Mutating a minibinder against a Bacillales neutral protease

The starting design was a 72-residue helical minibinder, modelled lying against helices of a neutral protease from Bacillales. The target sequence may represent just one domain of the enzyme.

Target: MTDFSSDLVYQYESGALNEAISDIFGTLAEFHDNNDPDFEIGEDIYTPNTAGDALRSMSDPTKYGDPDHYSVRYTGTSDNGGVHINSGIINKAAYLLSEGGTHYGVSVPGVGTDKMGAIFYRANTVYFTSSTNFSQARAGLVQAAKDLYGSASAEVNAVNKAFDAVGVY

Starting binder: QPPRYLSRKTLRKIFSESFVAWVAGVLGIDEEEALEFARERAKIADEGDMREAYRAFQAFLRKQKEMVRRAQ

The predicted pose of the binder on its target:
């Protein structure tokens, strides 16, 4: 009976992963266009006339009230179980994988935006399903990095460090 | 609770020929087929409301999965 609550959490995590993929791929496209890109997600959907405001930040999700670590994830039922909130955890991992940094004491070597993008694109296309949760997403991203760069690569290490840093195992 | 979607400007970049060509290289899929599908989805993303635009993006992601399977 306890598995039913675990199934609900995985469903909500699948939605948050999907939203993070949208943010990540949008950011990759901005970087590819070389049009003054950053890791801020500025949207016209909610408040199109709010000057200079982003809706989300991948570099620091807490700037707009979103979690940057699994331990502080939203566990309620609002926002379809927090799909636009808990996406911050995956967005932060993607940011760290790309740019590197130390987050909650974990040092992550950055691999750059192109490699982060290739890893996420391959994982989403080959390994993710409609029901993939965060732990499974980590496993798929590690395997994507192995496929692209080799099992002993710096890129595999960077994926593991990025997900350690956000508390997703 | 309003929906939170990517901006129309960002979606245009996602469907751009240069970005789609890069994605095709990353995935090992046929570039011209990917570009053709992207052009059709880009029209929907430009002409539809934001829900339709987001669905066009999701449909393109699903198409990429199909193309990867075929290329294997």
């Amino acid at each position: 009976m306890t598995d039913f609550s675990s199934d609900l959490v995985y469903q909500y995590e699948s939605g948050a992963l999907n939203e993070a993929i949208s943010d990540i791929f949008g950011t990759l496209a901005e970087f590819h266009d070389n049009n003054d890109p950053d890791f801020e997600i500025g949207e016209d959907i909610y408040t199109p006339n709010t000057a200079g405001d982003a809706l989300r930040s991948m570099s620091d999700p807490t700037k707009y009230g979103d979690p940057d670590h699994y331990s502080v994830r939203y566990t309620g039922t609002s926002d379809n179980g927090g799909v636009h909130i808990n996406s911050g955890i995956i967005n932060k991992a993607a940011y760290l994988l790309s740019e590197g940094g130390t987050h909650y004491g974990v040092s992550v070597p950055g691999v750059g935006t192109d490699k982060m993008g290739a890893i996420f694109y391959r994982a989403n296309t080959v390994y993710f399903t409609s029901s993939t949760n965060f732990s499974q997403a980590r496993a798929g991203l590690v395997q994507a990095a192995k496929d692209l760069y080799g099992s002993a690569s710096a890129e595999v290490n960077a994926v593991n460090k990025a997900f350690d840093a956000v508390g997703v195992y | 609770q309003p929906p939170r979607y990517l901006s129309r400007k960002t979606l245009r970049k996602i469907f751009s020929e240069s970005f789609v060509a890069w994605v095709a290289g990353v995935l090992g899929i046929d570039e011209e087929e990917a570009l053709e599908f992207a052009r059709e989805r880009a029209k929907i993303a430009d002409e539809g409301d934001m829900r339709e635009a987001y669905r066009a993006f999701q449909a393109f992601l699903r198409k990429q999965k199909e193309m990867v399977r075929r290329a294997q």

Nothing here was measured: the structures were predicted, and every binding outcome was inferred from them.

The binder's second helix laid F19, W22, V23, V26 and L27 across a surface that included the target's L28, A29, H32, A118, Y121 and T125. Alongside, binder I14, F57 and L61 gathered around target F25. From the binder's first helix, T10 hydrogen-bonded to target E30 and K13 formed a salt bridge with it, while the N-terminal loop reached target S22, R56 and H84.

The complex bearing F19→Q was predicted to be far looser than the starting one. Binder F19 had nestled among target L28, A29, H32 and Y121, and with glutamine there the binder found no reliable placement. A polar amide was probably a poor substitute for a ring in this largely nonpolar pocket.

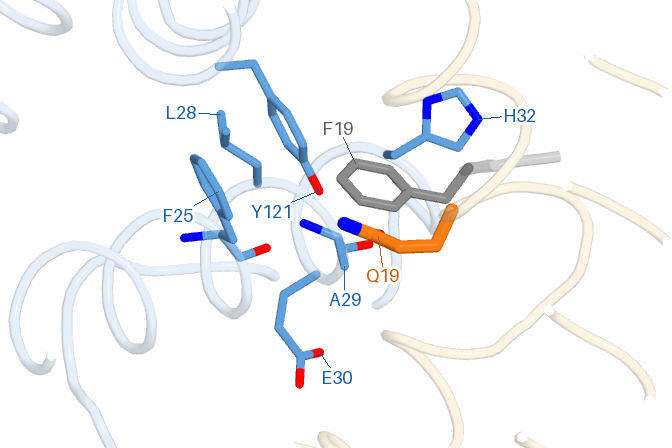
F19→Q laid onto the earlier pose near target L28, A29, H32 and Y121, with the old side chain gray, the new one orange and target residues blue. Each close-up shows one of several predicted models, with close polar atoms joined by dashes; the text follows the consensus of the predictions, so the two can differ.

For R4→L + F19→V + L61→T, predicted binding was sharply down. The original side chains had met target R56 and H84, the pocket beside H32, and F25, respectively. No trustworthy pose emerged, and with three sites changed together the blame could not be apportioned.

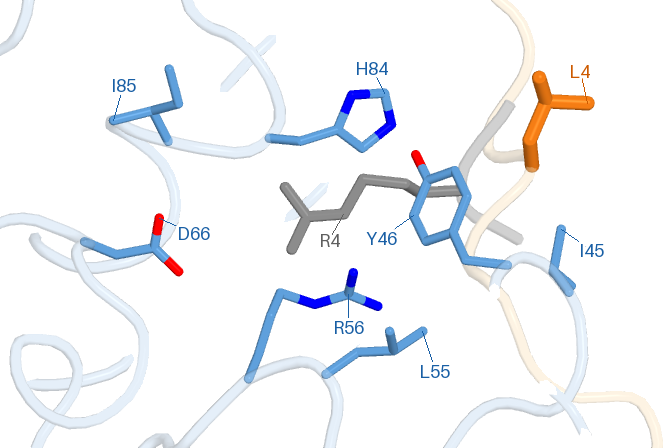
R4→L laid onto the earlier pose, near target L55, R56 and H84.

The L27→K mutant was expected to bind far less avidly than the current lead, still the starting design. The leucine had rested on target Y121 and T125, whereas the mutant did not dock convincingly. Lysine presumably gave up a nonpolar contact while bringing positive charge near target R122.

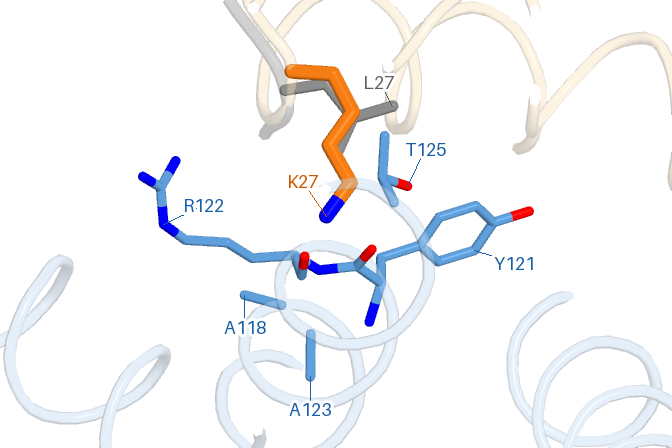
L27→K laid onto the earlier pose, near target Y121, R122 and T125.

L27→F was computed to leave the binder much less able to bind. The ring reached target A118, Y121 and R122, but the binder shifted: its F19 came off target Y121, its W22 off target D114, and its V26 off target A118. Hydrophobicity alone was apparently insufficient, as the larger side chain seemed to dislodge its neighbours.

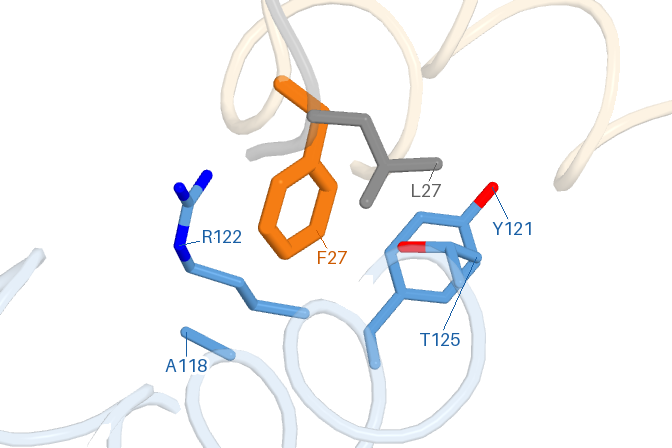
L27→F beside target A118, Y121, R122 and T125.

If tested, L6→Y + F19→L would be expected to come out far behind the current lead. Binder L6 had touched target S22, and tyrosine extended this to D23, hydrogen-bonding to the backbone of both. However, binder L19 kept only target A29 and H32, losing L28 and Y121. The salt bridge from binder K13 to target E30 also went. An underfilled pocket was a plausible cause, though neither mutation was tried alone.

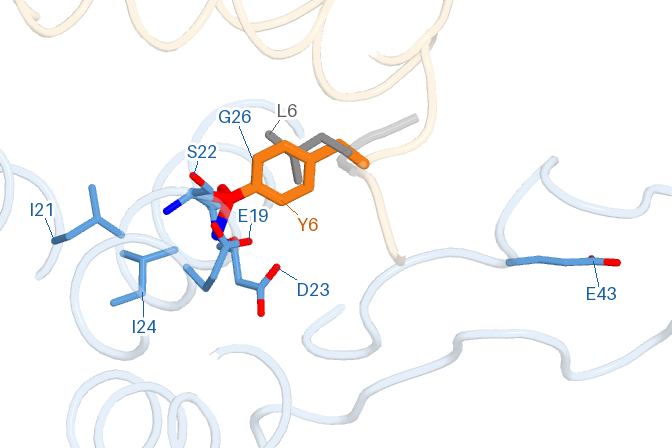
L6→Y beside target S22, D23 and G26.

The R4→N + F19→L + Q64→F design was modelled as binding much less tightly than the current lead. Binder N4 traded the arginine's contacts with target R56 and H84 for a hydrogen bond to target S22, and binder F64, like the glutamine, only grazed the surface. Once again leucine at 19 fell short of target L28 and Y121 and the binder's K13 salt bridge disappeared, adding to the suspicion on F19→L.

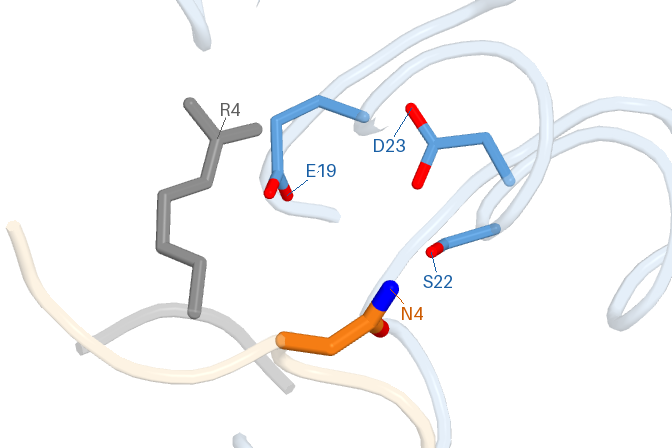
R4→N near target E19, S22 and D23, with the old binder laid onto the new pose.

With P2→H + K9→R, the complex was predicted to be tighter, and this design became the current lead. Neither position held a steady target contact before or after. Binder T10 settled against target E30, while hydrogen bonds from binder R4 to the target's H84 backbone and from binder Y54 to target N18 were lost. These contacts did not explain the gain.

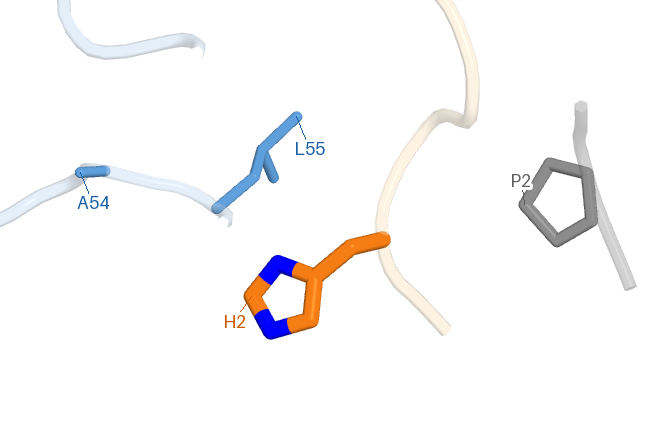
P2→H near target A54 and L55, with the old binder laid onto the new pose.

For Y5→R, predicted binding was about flat, and the mutation was not kept. The tyrosine had only brushed target I45 and R56, whereas arginine lay against R56, close to a like charge. Binder H2 gained packing against target H84 as binder R4 lost it, so gains and costs may have cancelled.

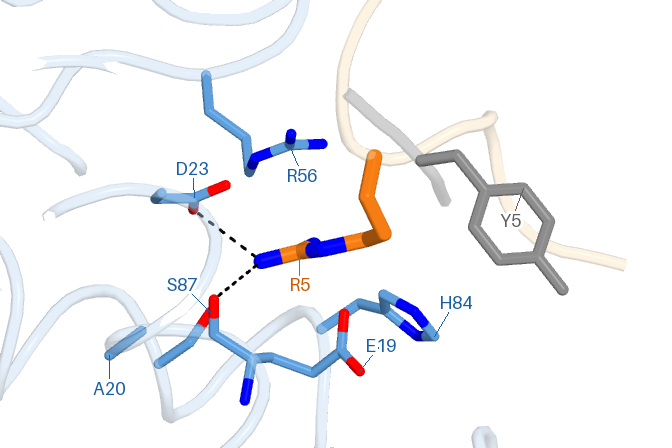
Y5→R near target D23, R56 and H84.

The K65→T + Q72→E mutant was expected to bind less avidly than the current lead. Threonine kept the lysine's contact with target T125 and added a hydrogen bond to its backbone. The binder's terminal residue, previously just skimming target V126, formed a salt bridge with target R122. Both looked attractive locally, but the pose shifted, and such probably exposed polar contacts may have been worth little.

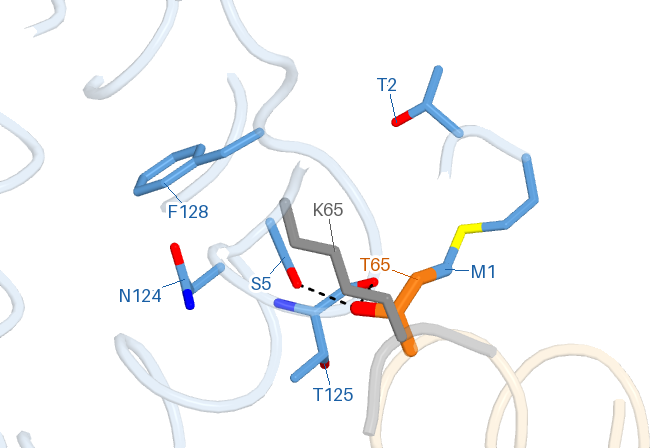
K65→T near target N124, T125 and F128.

E17→P + R62→W + Q64→L was computed to leave the binder better able to bind, and all three mutations joined the current lead. Binder L64 packed against target Y121, which the glutamine had hardly reached, while positions 17 and 62 still made no lasting contact. New hydrogen bonds linked binder S18 to target H32 and binder K65 to the backbone of target F128. Leucine may have extended the nonpolar patch, and proline may have steadied the start of the second helix, but their contributions were not separated.

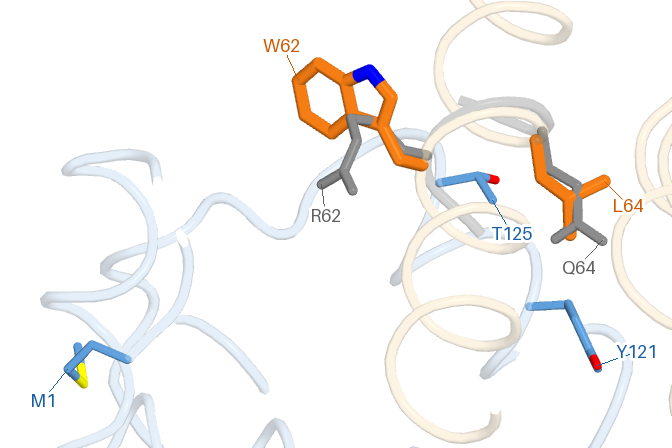
Q64→L and R62→W with target M1, Y121 and T125.

In a test, P3→K + L6→H would be expected to fall behind the current lead. Binder position 3 stayed marginal, while histidine at 6 kept target S22, hydrogen-bonded to its backbone and reached target D23. The pose moved, however, perhaps at a net cost: binder S7 left target D44, binder R9 lost the salt bridge it had by then formed with target E30, and binder K65 let go of target F128.

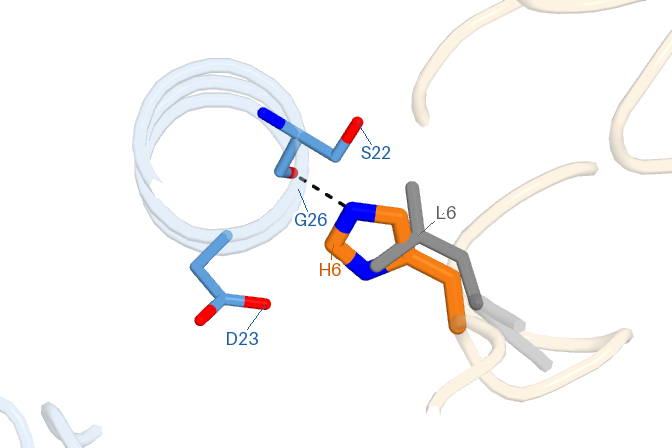
L6→H beside target S22, D23 and G26.

The L6→G + S7→D + W22→Y design was modelled as binding far less tightly than the current lead. Glycine gave up the packing on target S22. Aspartate lost the serine's hydrogen bond to target D44, possibly through charge repulsion, and lay against target I45. Tyrosine touched target H32 and Y121 but missed D114 and G117, which tryptophan had covered. The binder shifted, and any of the three could have contributed.

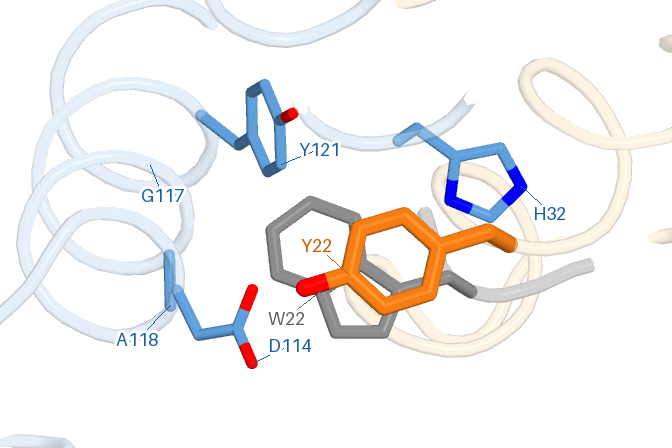
W22→Y among target H32, D114, G117 and Y121.

The complex bearing I14→S + L27→H + F57→S was predicted to be far looser than that of the current lead. Binder I14 and F57 had both pressed on target F25, and binder L27 on target Y121 and T125. No dependable pose remained, probably because so much nonpolar surface turned polar at once.

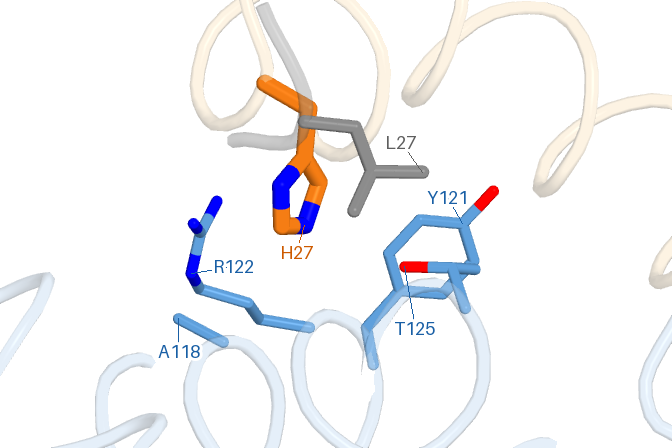
L27→H with target A118, Y121, R122 and T125.

For L61→N, predicted binding was up, and the mutation was carried into the current lead. Asparagine lay against target F25 just as leucine had, and nothing changed elsewhere. The contacts offered no explanation, although they showed that this position could accept a polar side chain.

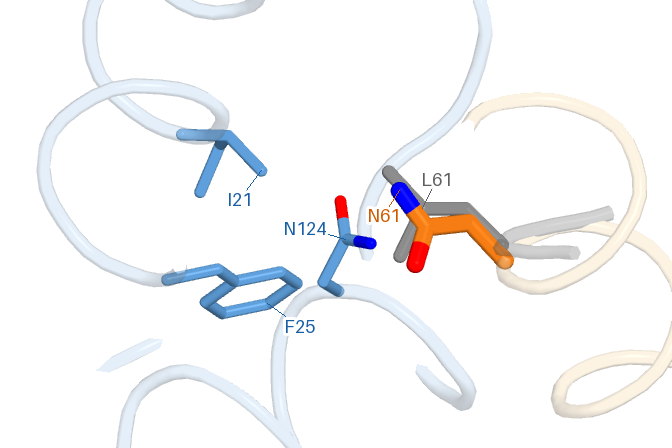
L61→N near target I21, F25 and N124.

The N61→S mutant was expected to bind less avidly than this new lead. Serine lost the contact with target F25, presumably being too short to reach it. Elsewhere, binder R4 gained a salt bridge to target E19, while binder K13 lost one to target D33.

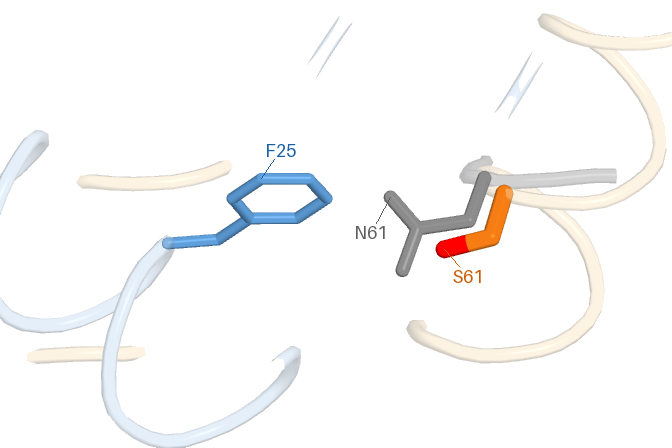
N61→S beside target F25.

Q1→N + S18→H + L27→E was computed to leave the binder much less able to bind. Binder Q1 had scarcely touched target N80, but binder S18 had hydrogen-bonded to target H32, and binder L27 had covered target Y121 and T125. The design had no convincing placement. Charge at position 27 was a likely culprit, given the lysine result, though the change at 18 may also have mattered.

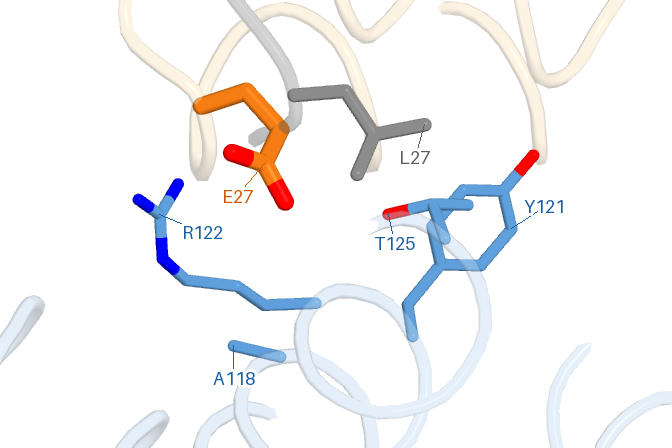
L27→E with target A118, Y121, R122 and T125.

The best design overall carried P2→H + K9→R + E17→P + L61→N + R62→W + Q64→L. It was predicted to bind far better than the start, with a confidently modelled interface.

Final binder: QHPRYLSRRTLRKIFSPSFVAWVAGVLGIDEEEALEFARERAKIADEGDMREAYRAFQAFNWKLKEMVRRAQ

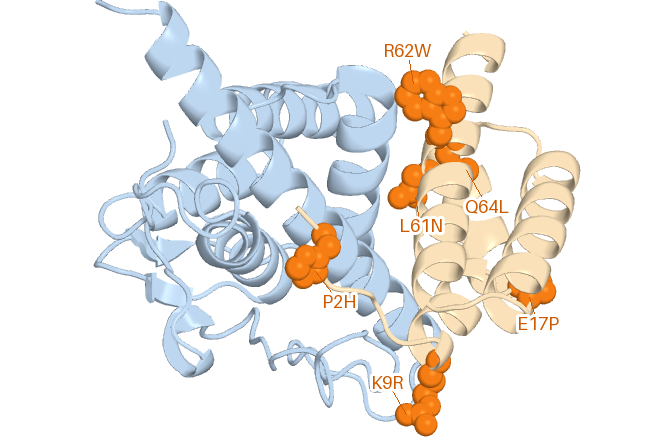
The whole final complex, with the target pale blue, the binder pale orange and side chains that differ from the start as orange spheres.

For this target, the predictions favor a closely fitted nonpolar core. That means phenylalanine at binder position 19 for the pocket between target L28, A29, H32 and Y121, and leucine at 27 against target Y121 and T125. On evidence from combined mutations only, they also favor binder W22 spanning target H32 to D114, binder I14 and F57 around target F25, and binder L64 on target Y121. Binder position 61 appears to need enough reach to touch target F25, with asparagine the best of those tried.

Around that core, the favored design keeps polar links from binder T10 and K13 to target E30, from binder K13 to target D33, from binder S18 to target H32, and from binder K65 to the backbone of target F128. The predictions argue against smaller or polar residues at binder position 19, charge or extra bulk at 27, and new hydrogen bonds or salt bridges at the rim that come with a displaced binder.